# A nanobody against pullulanase

The target is pullulanase from Bacillales, possibly a single domain of it: MLAISSYTVEQIRDPFGIIAGNRYEFMINLEIPEEDELYSENGVSVRAVVKEADGEVSIVTYDVMETTTQRILEFDLEDDEEEELAAFCKEHLPEG

The starting nanobody, numbered sequentially along its chain: QVQLVESGGGLVQPGGSLRLSCAASGFTFSEADFAWFRQAPGKEREGVSWLNSEGTYITYVDSVKDRFTISRHNANNTVYLQMNMLKPEDTAIYYCAAQGLVLHGGPYLYQIYWGQGTQVTVSS

The predicted pose of the binder on its target:
């Protein structure tokens, strides 16, 4: 389960104007317990690019990174964490 | 580094066929959207065909419908444009274009990236 402390979101423009969906970039700050292998003194964030079509949201790509340094952590989310990330992004899409 | 390399252009008689290829590298091919554009002498560049990353949206400009077919082949990171029943009006430089690039170990790029183009000439 991801503990999300804060986030930002921006809509990514679709230069082709393809009607199949919209894309958004989320920067999501996490609260990570010190005992977790993901823990960092510099904070942990997920940068996620998601696409939305007909109310469905899926993740195009994500990076787990240190918040203050933006250093990419070579760490993959578990399947249930990816599902949780997608659900969070779906719930927090900006109003059109 | 991102590269889009077109090939397959040439001189063809009216009614003939050509297949254009666009070899892509430097990004995750399967997540990108692709398009073909063309620019005839003295005209603005126009869209010809579009293909989204999921393969669920394919469209064509009206003037090429039923004659041109766009496809993607993930195994060789290549997008094709099959052009049949070619007309003199199809004469142009054809450009491969891509958007929504997921770079390996890098940022997501949302701007349009263009190839250098390949000449198609339809003439008697």
């Amino acid at each position: 389960m991801l503990a999300i402390s804060s986030y930002t979101v921006e809509q990514i423009r679709d230069p082709f104007g393809i009607i199949a969906g919209n894309r958004y970039e989320f920067m999501i700050n996490l609260e990570i317990p010190e005992e977790d292998e993901l823990y960092s003194e510099n904070g942990v964030s997920v940068r996620a690019v998601v696409k939305e079509a007909d109310g469905e949201v899926s993740i195009v790509t994500y990076d787990v990174m240190e918040t203050t340094t933006q250093r990419i952590l070579e760490f993959d989310l578990e399947d249930d964490e990816e599902e949780e990330l997608a659900a969070f992004c779906k719930e927090h899409l900006p109003e059109g | 580094q991102v590269q889009l390399v077109e090939s397959g252009g040439g001189l063809v008689q009216p009614g003939g066929s050509l297949r254009l290829s666009c070899a892509a590298s430097g990004f995750t091919f399967s997540e990108a959207d692709f398009a073909w554009f063309r620019q005839a002498p003295g005209k603005e560049r126009e869209g010809v065909s579009w293909l989204n990353s999921e393969g669920t949206y394919i469209t064509y400009v009206d003037s090429v419908k039923d004659r041109f077919t766009i496809s993607r082949h993930n195994a060789n990171n290549t997008v094709y444009l099959q052009m049949n029943m070619l007309k003199p009006e199809d004469t142009a430089i054809y450009y491969c274009a891509a958007q929504g690039l997921v770079l390996h170990g890098g940022p997501y790029l949302y701007q349009i990236y263009w190839g250098q183009g390949t000449q198609v000439t339809v003439s008697s």

Every structure and binding outcome here is a computed prediction, and nothing has been measured.

## The binder's CDR loops

Will changing aspartate 33 to leucine and asparagine 52 to aspartate let the binder engage the target more strongly? No, it is predicted to bind less strongly. The binder's Asp33 lies near the like-charged target Asp14, but also forms a salt bridge with target Arg23, which leucine cannot do. The mutant has no reliable pose, so the cause is uncertain, and the starting design stays.

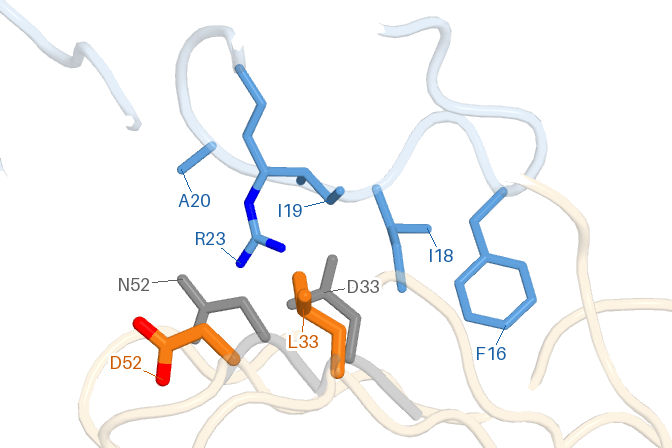
Aspartate 33 to leucine and asparagine 52 to aspartate near target Phe16, Ile18 and Arg23, with old side chains gray, new ones orange and target residues blue. In every panel, a dashed line is a polar contact in that particular model; the discussion ignores those that don't recur across predictions.

Do tyrosine 57 to arginine and proline 107 to arginine weaken the interaction? No, the predicted interaction tightens greatly, and both changes are kept. Like the tyrosine, binder Arg57 rests on target Ile18, but it also reaches target Ala20 and hydrogen-bonds to the backbone of Ile19. Binder Pro107 only grazes the target, whereas Arg107 forms salt bridges with target Glu10 and Glu25. Both plausibly help, although the pose also shifts and binder Asp33 loses its salt bridge.

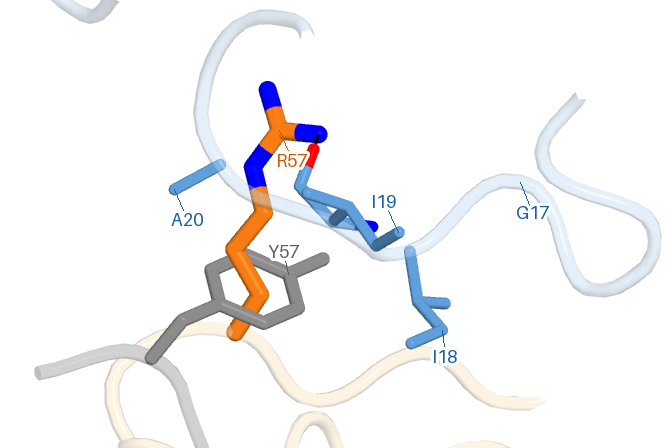
Tyrosine 57 to arginine beside target Ile18, Ile19 and Ala20.

## Around the target's Pro15, Phe16 and Ile18

Does the mutant with asparagine 52 to aspartate and isoleucine 112 to valine bind less well than the best design so far? Yes, far less well in the prediction. Binder Val112 still touches target Pro15 and Phe16, but Asp52 nearly loses the asparagine's contact with target Ile18. Binder Glu54 loses a salt bridge to target Arg23, and Arg57 its hydrogen bond. A charge beside this nonpolar patch may unsettle CDR2.

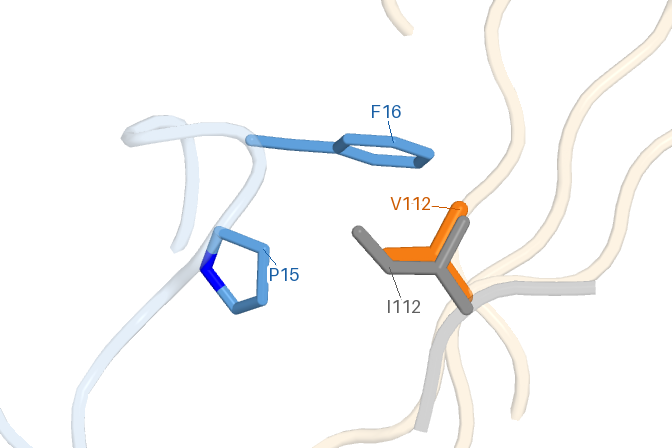
Isoleucine 112 to valine beside target Pro15 and Phe16.

In deciding what to keep, should we expect worse binding from leucine 109 to isoleucine with isoleucine 112 to glutamine? Yes, far worse. The binder's residue 109 loses only a faint touch on target Ile12, and Gln112 still lies against target Pro15 and Phe16. The contacts explain little, though a polar amide may suit those rings less well than isoleucine.

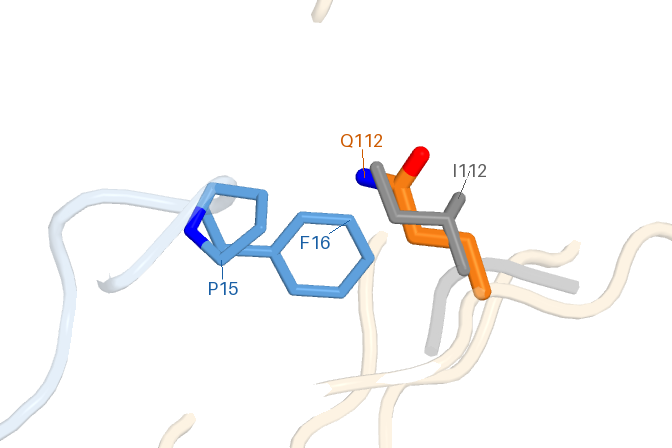
Isoleucine 112 to glutamine beside target Pro15 and Phe16.

How does a mutant with threonine 59 to alanine, glutamine 99 to glycine and arginine 107 to tyrosine compare in predicted affinity? It falls far short of the best design so far, and no pose is dependable. Binder Gln99 hydrogen-bonds to target Asp14 and the backbone of Phe16, which glycine has no side chain to do. Tyrosine also lacks the charge behind Arg107's salt bridges, so either loss could matter.

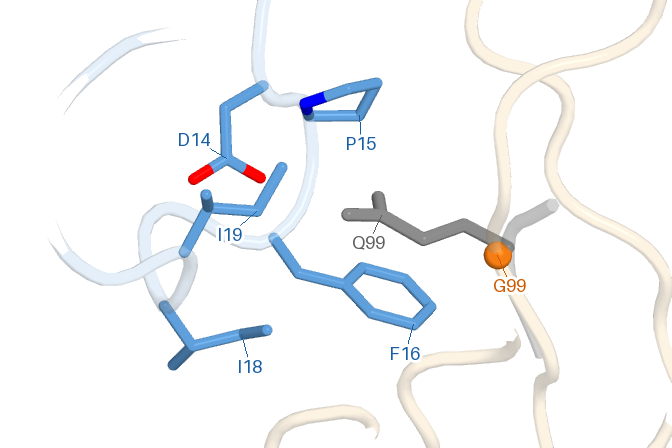
Glutamine 99 to glycine, laid onto the earlier pose, near target Asp14, Pro15 and Phe16.

With aspartate 33 to isoleucine, alanine 35 to isoleucine and asparagine 52 to valine, would binding suffer? Yes, predicted binding suffers badly. Binder Ile33 adds contact with target Ile19, and Ile35 with target Ile18, but Val52 hardly reaches Ile18. Binder Trp50 leaves target Phe16, while Glu54 and Arg57 again lose their polar bonds. The extra bulk may displace neighbours that already fit.

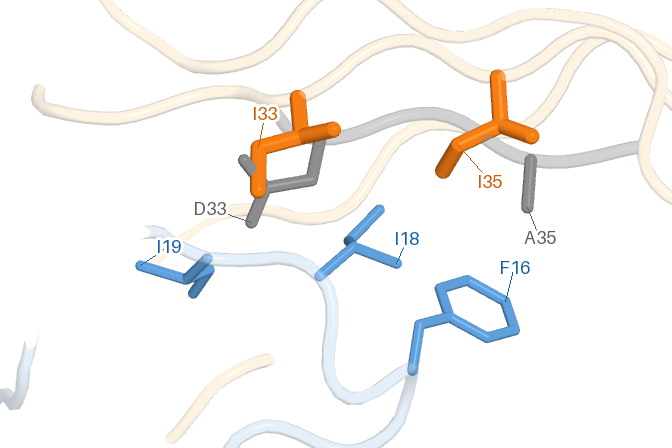
Aspartate 33 and alanine 35, each changed to isoleucine, beside target Phe16, Ile18 and Ile19.

## CDR3 and the target's strands

Will leucine 101 to tyrosine and tyrosine 108 to glutamine give stronger engagement? No, the prediction is much weaker, with no trustworthy pose. Binder Leu101 rests on target Val49, while Tyr108 covers target Arg47, Val49 and Thr61 and hydrogen-bonds to Asp63. Glutamine probably cannot replace that broad ring, and a tyrosine at 101 may be too large.

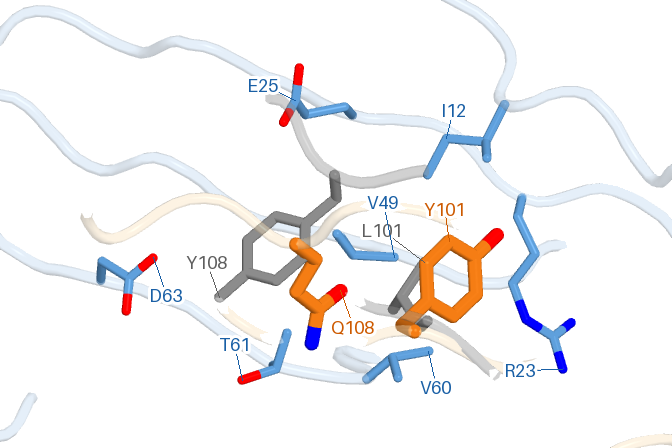
Tyrosine 108 to glutamine and leucine 101 to tyrosine, laid onto the earlier pose, near target Val49, Thr61 and Asp63.

Do glycine 106 to threonine and leucine 109 to methionine weaken the interaction? No, the modelled interaction is essentially unaffected, and neither is kept. The binder's residue 106 hydrogen-bonds to target Arg47 through its backbone, so threonine preserves the bond while adding contact with target Gln70. Binder Met109, like the leucine, only brushes target Ile12.

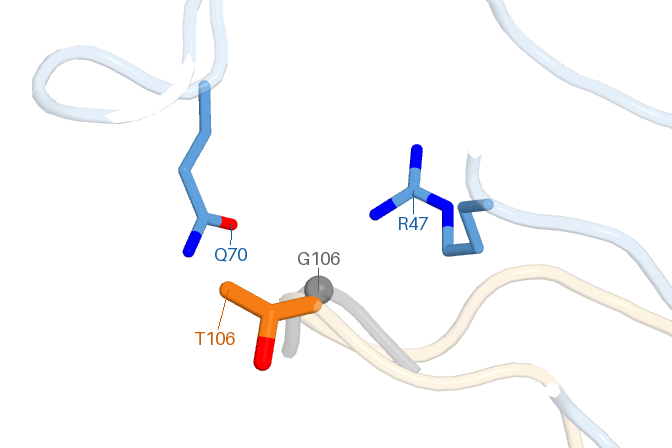
Glycine 106 to threonine beside target Arg47 and Gln70.

## The centre and rim of the interface

Does a mutant with phenylalanine 34 to tyrosine, alanine 98 to asparagine and glutamine 99 to tyrosine bind less well? Yes, it is predicted to trail the best design so far. Binder Tyr99 retains the glutamine's hydrogen bonds and spreads over more of the target's loop. However, binder residues 34, 35 and 98 lose touch with target Phe16, and Asp33 with target Ile18. The larger ring may gain its contacts at its neighbours' expense.

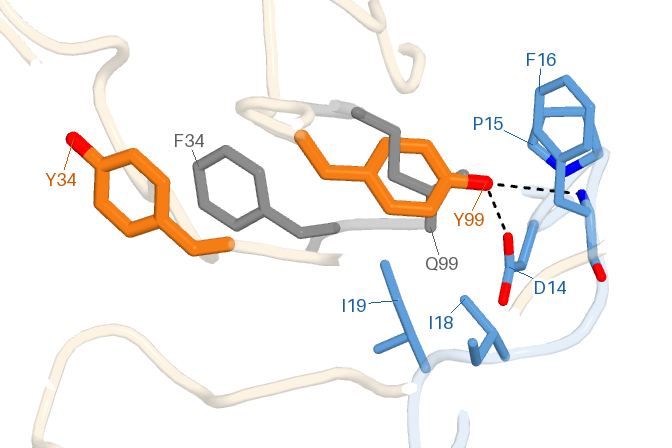
Glutamine 99 to tyrosine and phenylalanine 34 to tyrosine near target Asp14, Phe16 and Ile18.

Should we expect worse binding from serine 53 to alanine with glycine 105 to histidine? No, this mutant is predicted to bind better, and it becomes the best design so far. Neither binder position contacts the target steadily, before or after, so the contacts do not explain the gain. An effect on loop shape is possible.

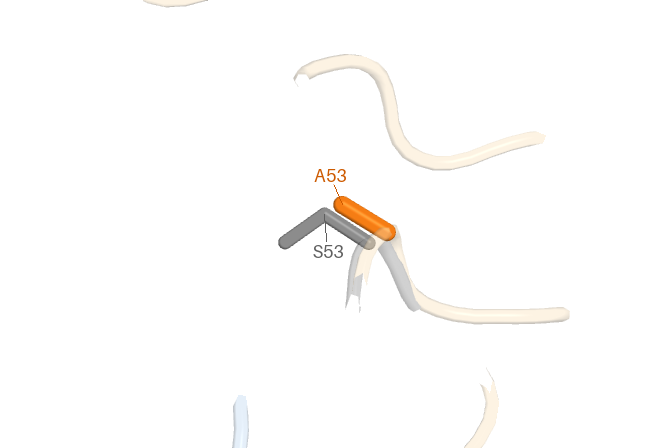
Serine 53 to alanine, with no target residue close enough to draw.

How does the mutant with glutamate 54 to proline and tyrosine 110 to asparagine compare? Its predicted affinity falls well below that of the best design so far. Proline removes binder Glu54's salt bridge with target Arg23. Binder Tyr110 spans target Ile12, Pro15, Ile19 and Arg23, hydrogen-bonding to the last, whereas asparagine reaches only Ile12. The pose shifts and binder Arg107 parts from target Glu25, suggesting that these contacts help position the whole binder.

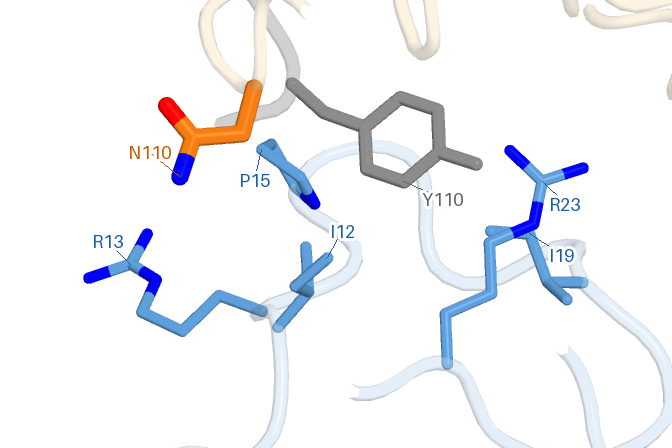
Tyrosine 110 to asparagine near target Ile12, Pro15, Ile19 and Arg23.

If we make glutamine 99 to methionine, arginine 107 to asparagine and tyrosine 110 to arginine, would binding suffer? Yes, severely in the prediction, which settles on no credible pose. In the binder, Met99 lacks glutamine's hydrogen-bonding amide, Asn107 cannot form a salt bridge with target Glu25, and Arg110 would put a positive charge near target Arg23. Any of these could contribute.

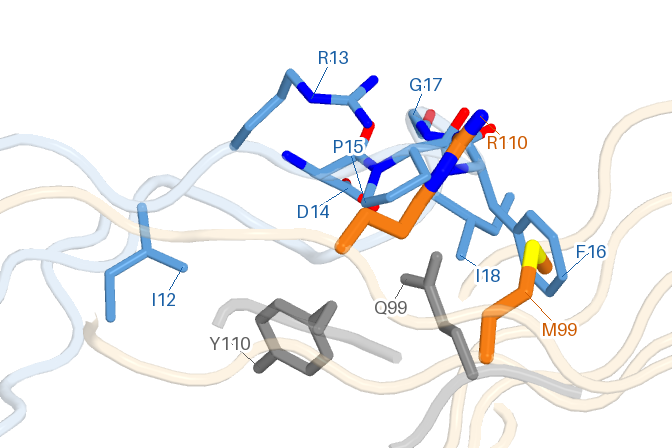
Tyrosine 110 to arginine and glutamine 99 to methionine, laid onto the earlier pose, near target Ile12, Asp14 and Phe16.

## CDR1 and the target's loop

Will phenylalanine 34 to methionine and histidine 104 to leucine let the binder engage more strongly? No, about as strongly by prediction, so the pair is set aside. Binder residue 34 skims target Phe16 either way, and residue 104 makes no lasting contact, which may be why both tolerate the change.

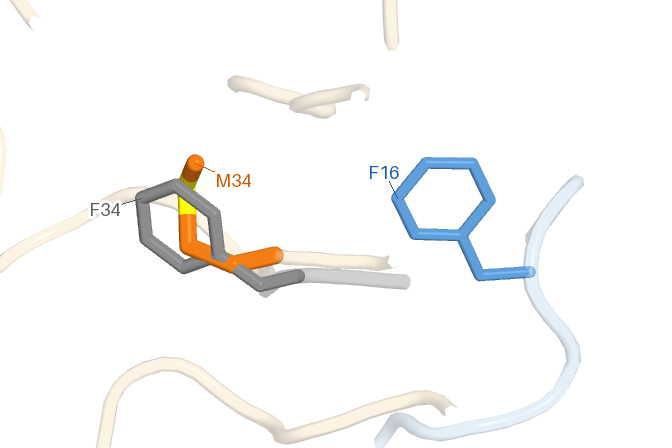
Phenylalanine 34 to methionine beside target Phe16.

Do aspartate 33 to proline, phenylalanine 34 to methionine and glycine 55 to lysine weaken the interaction? No, the predicted interaction tightens, and all three are carried forward. Binder Pro33 removes the negative charge near target Asp14 and rests on target Ile18 and Ile19. Met34 still makes little contact and Lys55 no steady one, while binder Tyr110 loses its hydrogen bond to target Arg23. The compact, uncharged proline is a plausible source of the gain, but it is not tested alone.

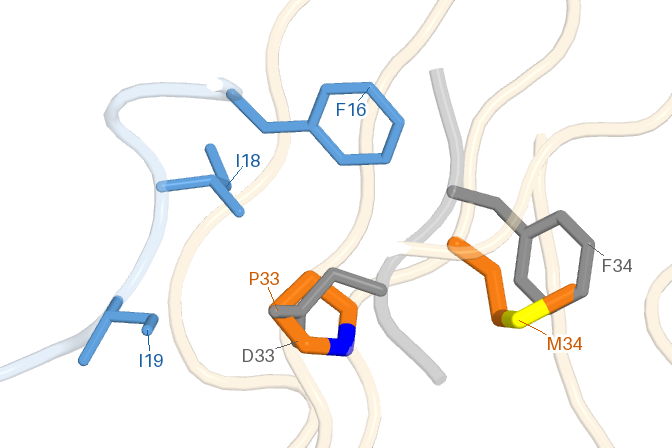
Aspartate 33 to proline and phenylalanine 34 to methionine beside target Phe16, Ile18 and Ile19.

Does the mutant with alanine 35 to leucine and arginine 57 to serine bind less well than the best design so far? Yes, it is expected to bind far less well, and its pose is unresolved. Leucine may crowd target Phe16, where the binder's small Ala35 fits. Serine is probably too short to reproduce Arg57's contacts with target Ile18, Ile19 and Ala20.

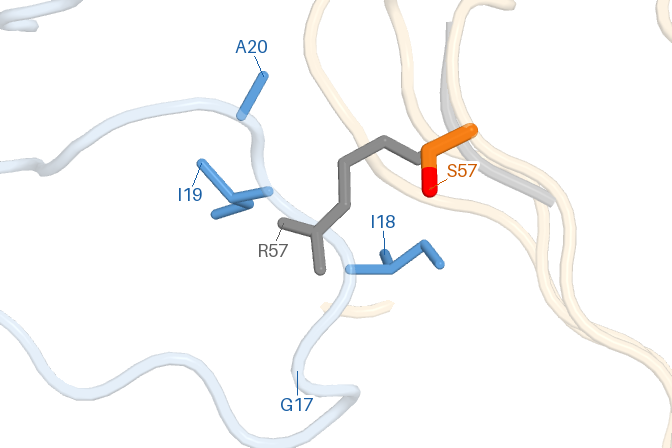
Arginine 57 to serine, laid onto the earlier pose, near target Ile18, Ile19 and Ala20.

Should proline 33 to leucine with isoleucine 112 to glycine bind worse? Yes, far worse according to the prediction. Binder Leu33 keeps target Ile18 but loses Ile19, and Gly112 scarcely meets target Pro15 and Phe16. That phenylalanine trades binder Ala35 and Trp50 for Ala97 and Trp114, suggesting that its pocket rearranges when the isoleucine goes.

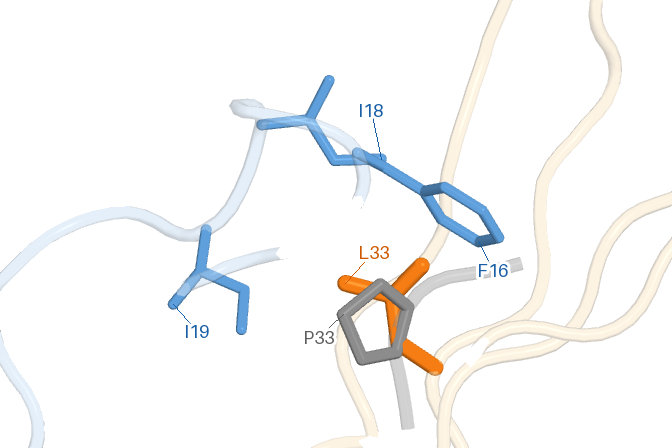
Proline 33 to leucine beside target Phe16, Ile18 and Ile19.

## What this target wants

The best design overall adds Pro33, Met34, Ala53, Lys55, Arg57, His105 and Arg107 to the starting nanobody. It has a confidently modelled interface and is predicted to bind far better than the start.

Its sequence is: QVQLVESGGGLVQPGGSLRLSCAASGFTFSEAPMAWFRQAPGKEREGVSWLNAEKTRITYVDSVKDRFTISRHNANNTVYLQMNMLKPEDTAIYYCAAQGLVLHHGRYLYQIYWGQGTQVTVSS

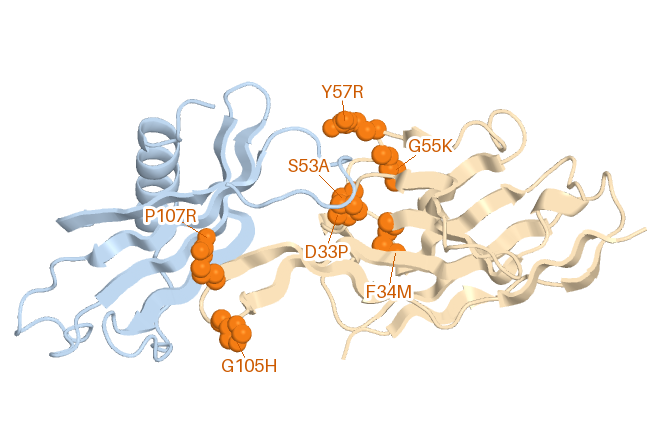
The final complex, with the target pale blue, the binder pale orange and the side chains that differ from the start as orange spheres.

The predictions favor a snug pocket for target Phe16, built from the binder's small Ala35, aromatic Phe37 and Trp50, and nonpolar Ile112, with Gln99 hydrogen-bonding to the target's loop. Against target Ile18 and Ile19, they favor the binder's compact Pro33, neutral Asn52 and long Arg57.

They also favor matched charges, with binder Arg107 facing target Glu10 and Glu25, and binder Glu54 facing target Arg23. Broad rings suit binder positions 108 and 110, with Tyr108 and Leu101 covering target Val49 on the strands and Tyr110 spanning target Ile12 to Arg23.

The predictions argue against bulk at binder position 35, aspartate at 52, a smaller or polar residue at 112, and giving up either arginine or either tyrosine. Because every mutant combines changes, these preferences remain inferences about individual positions.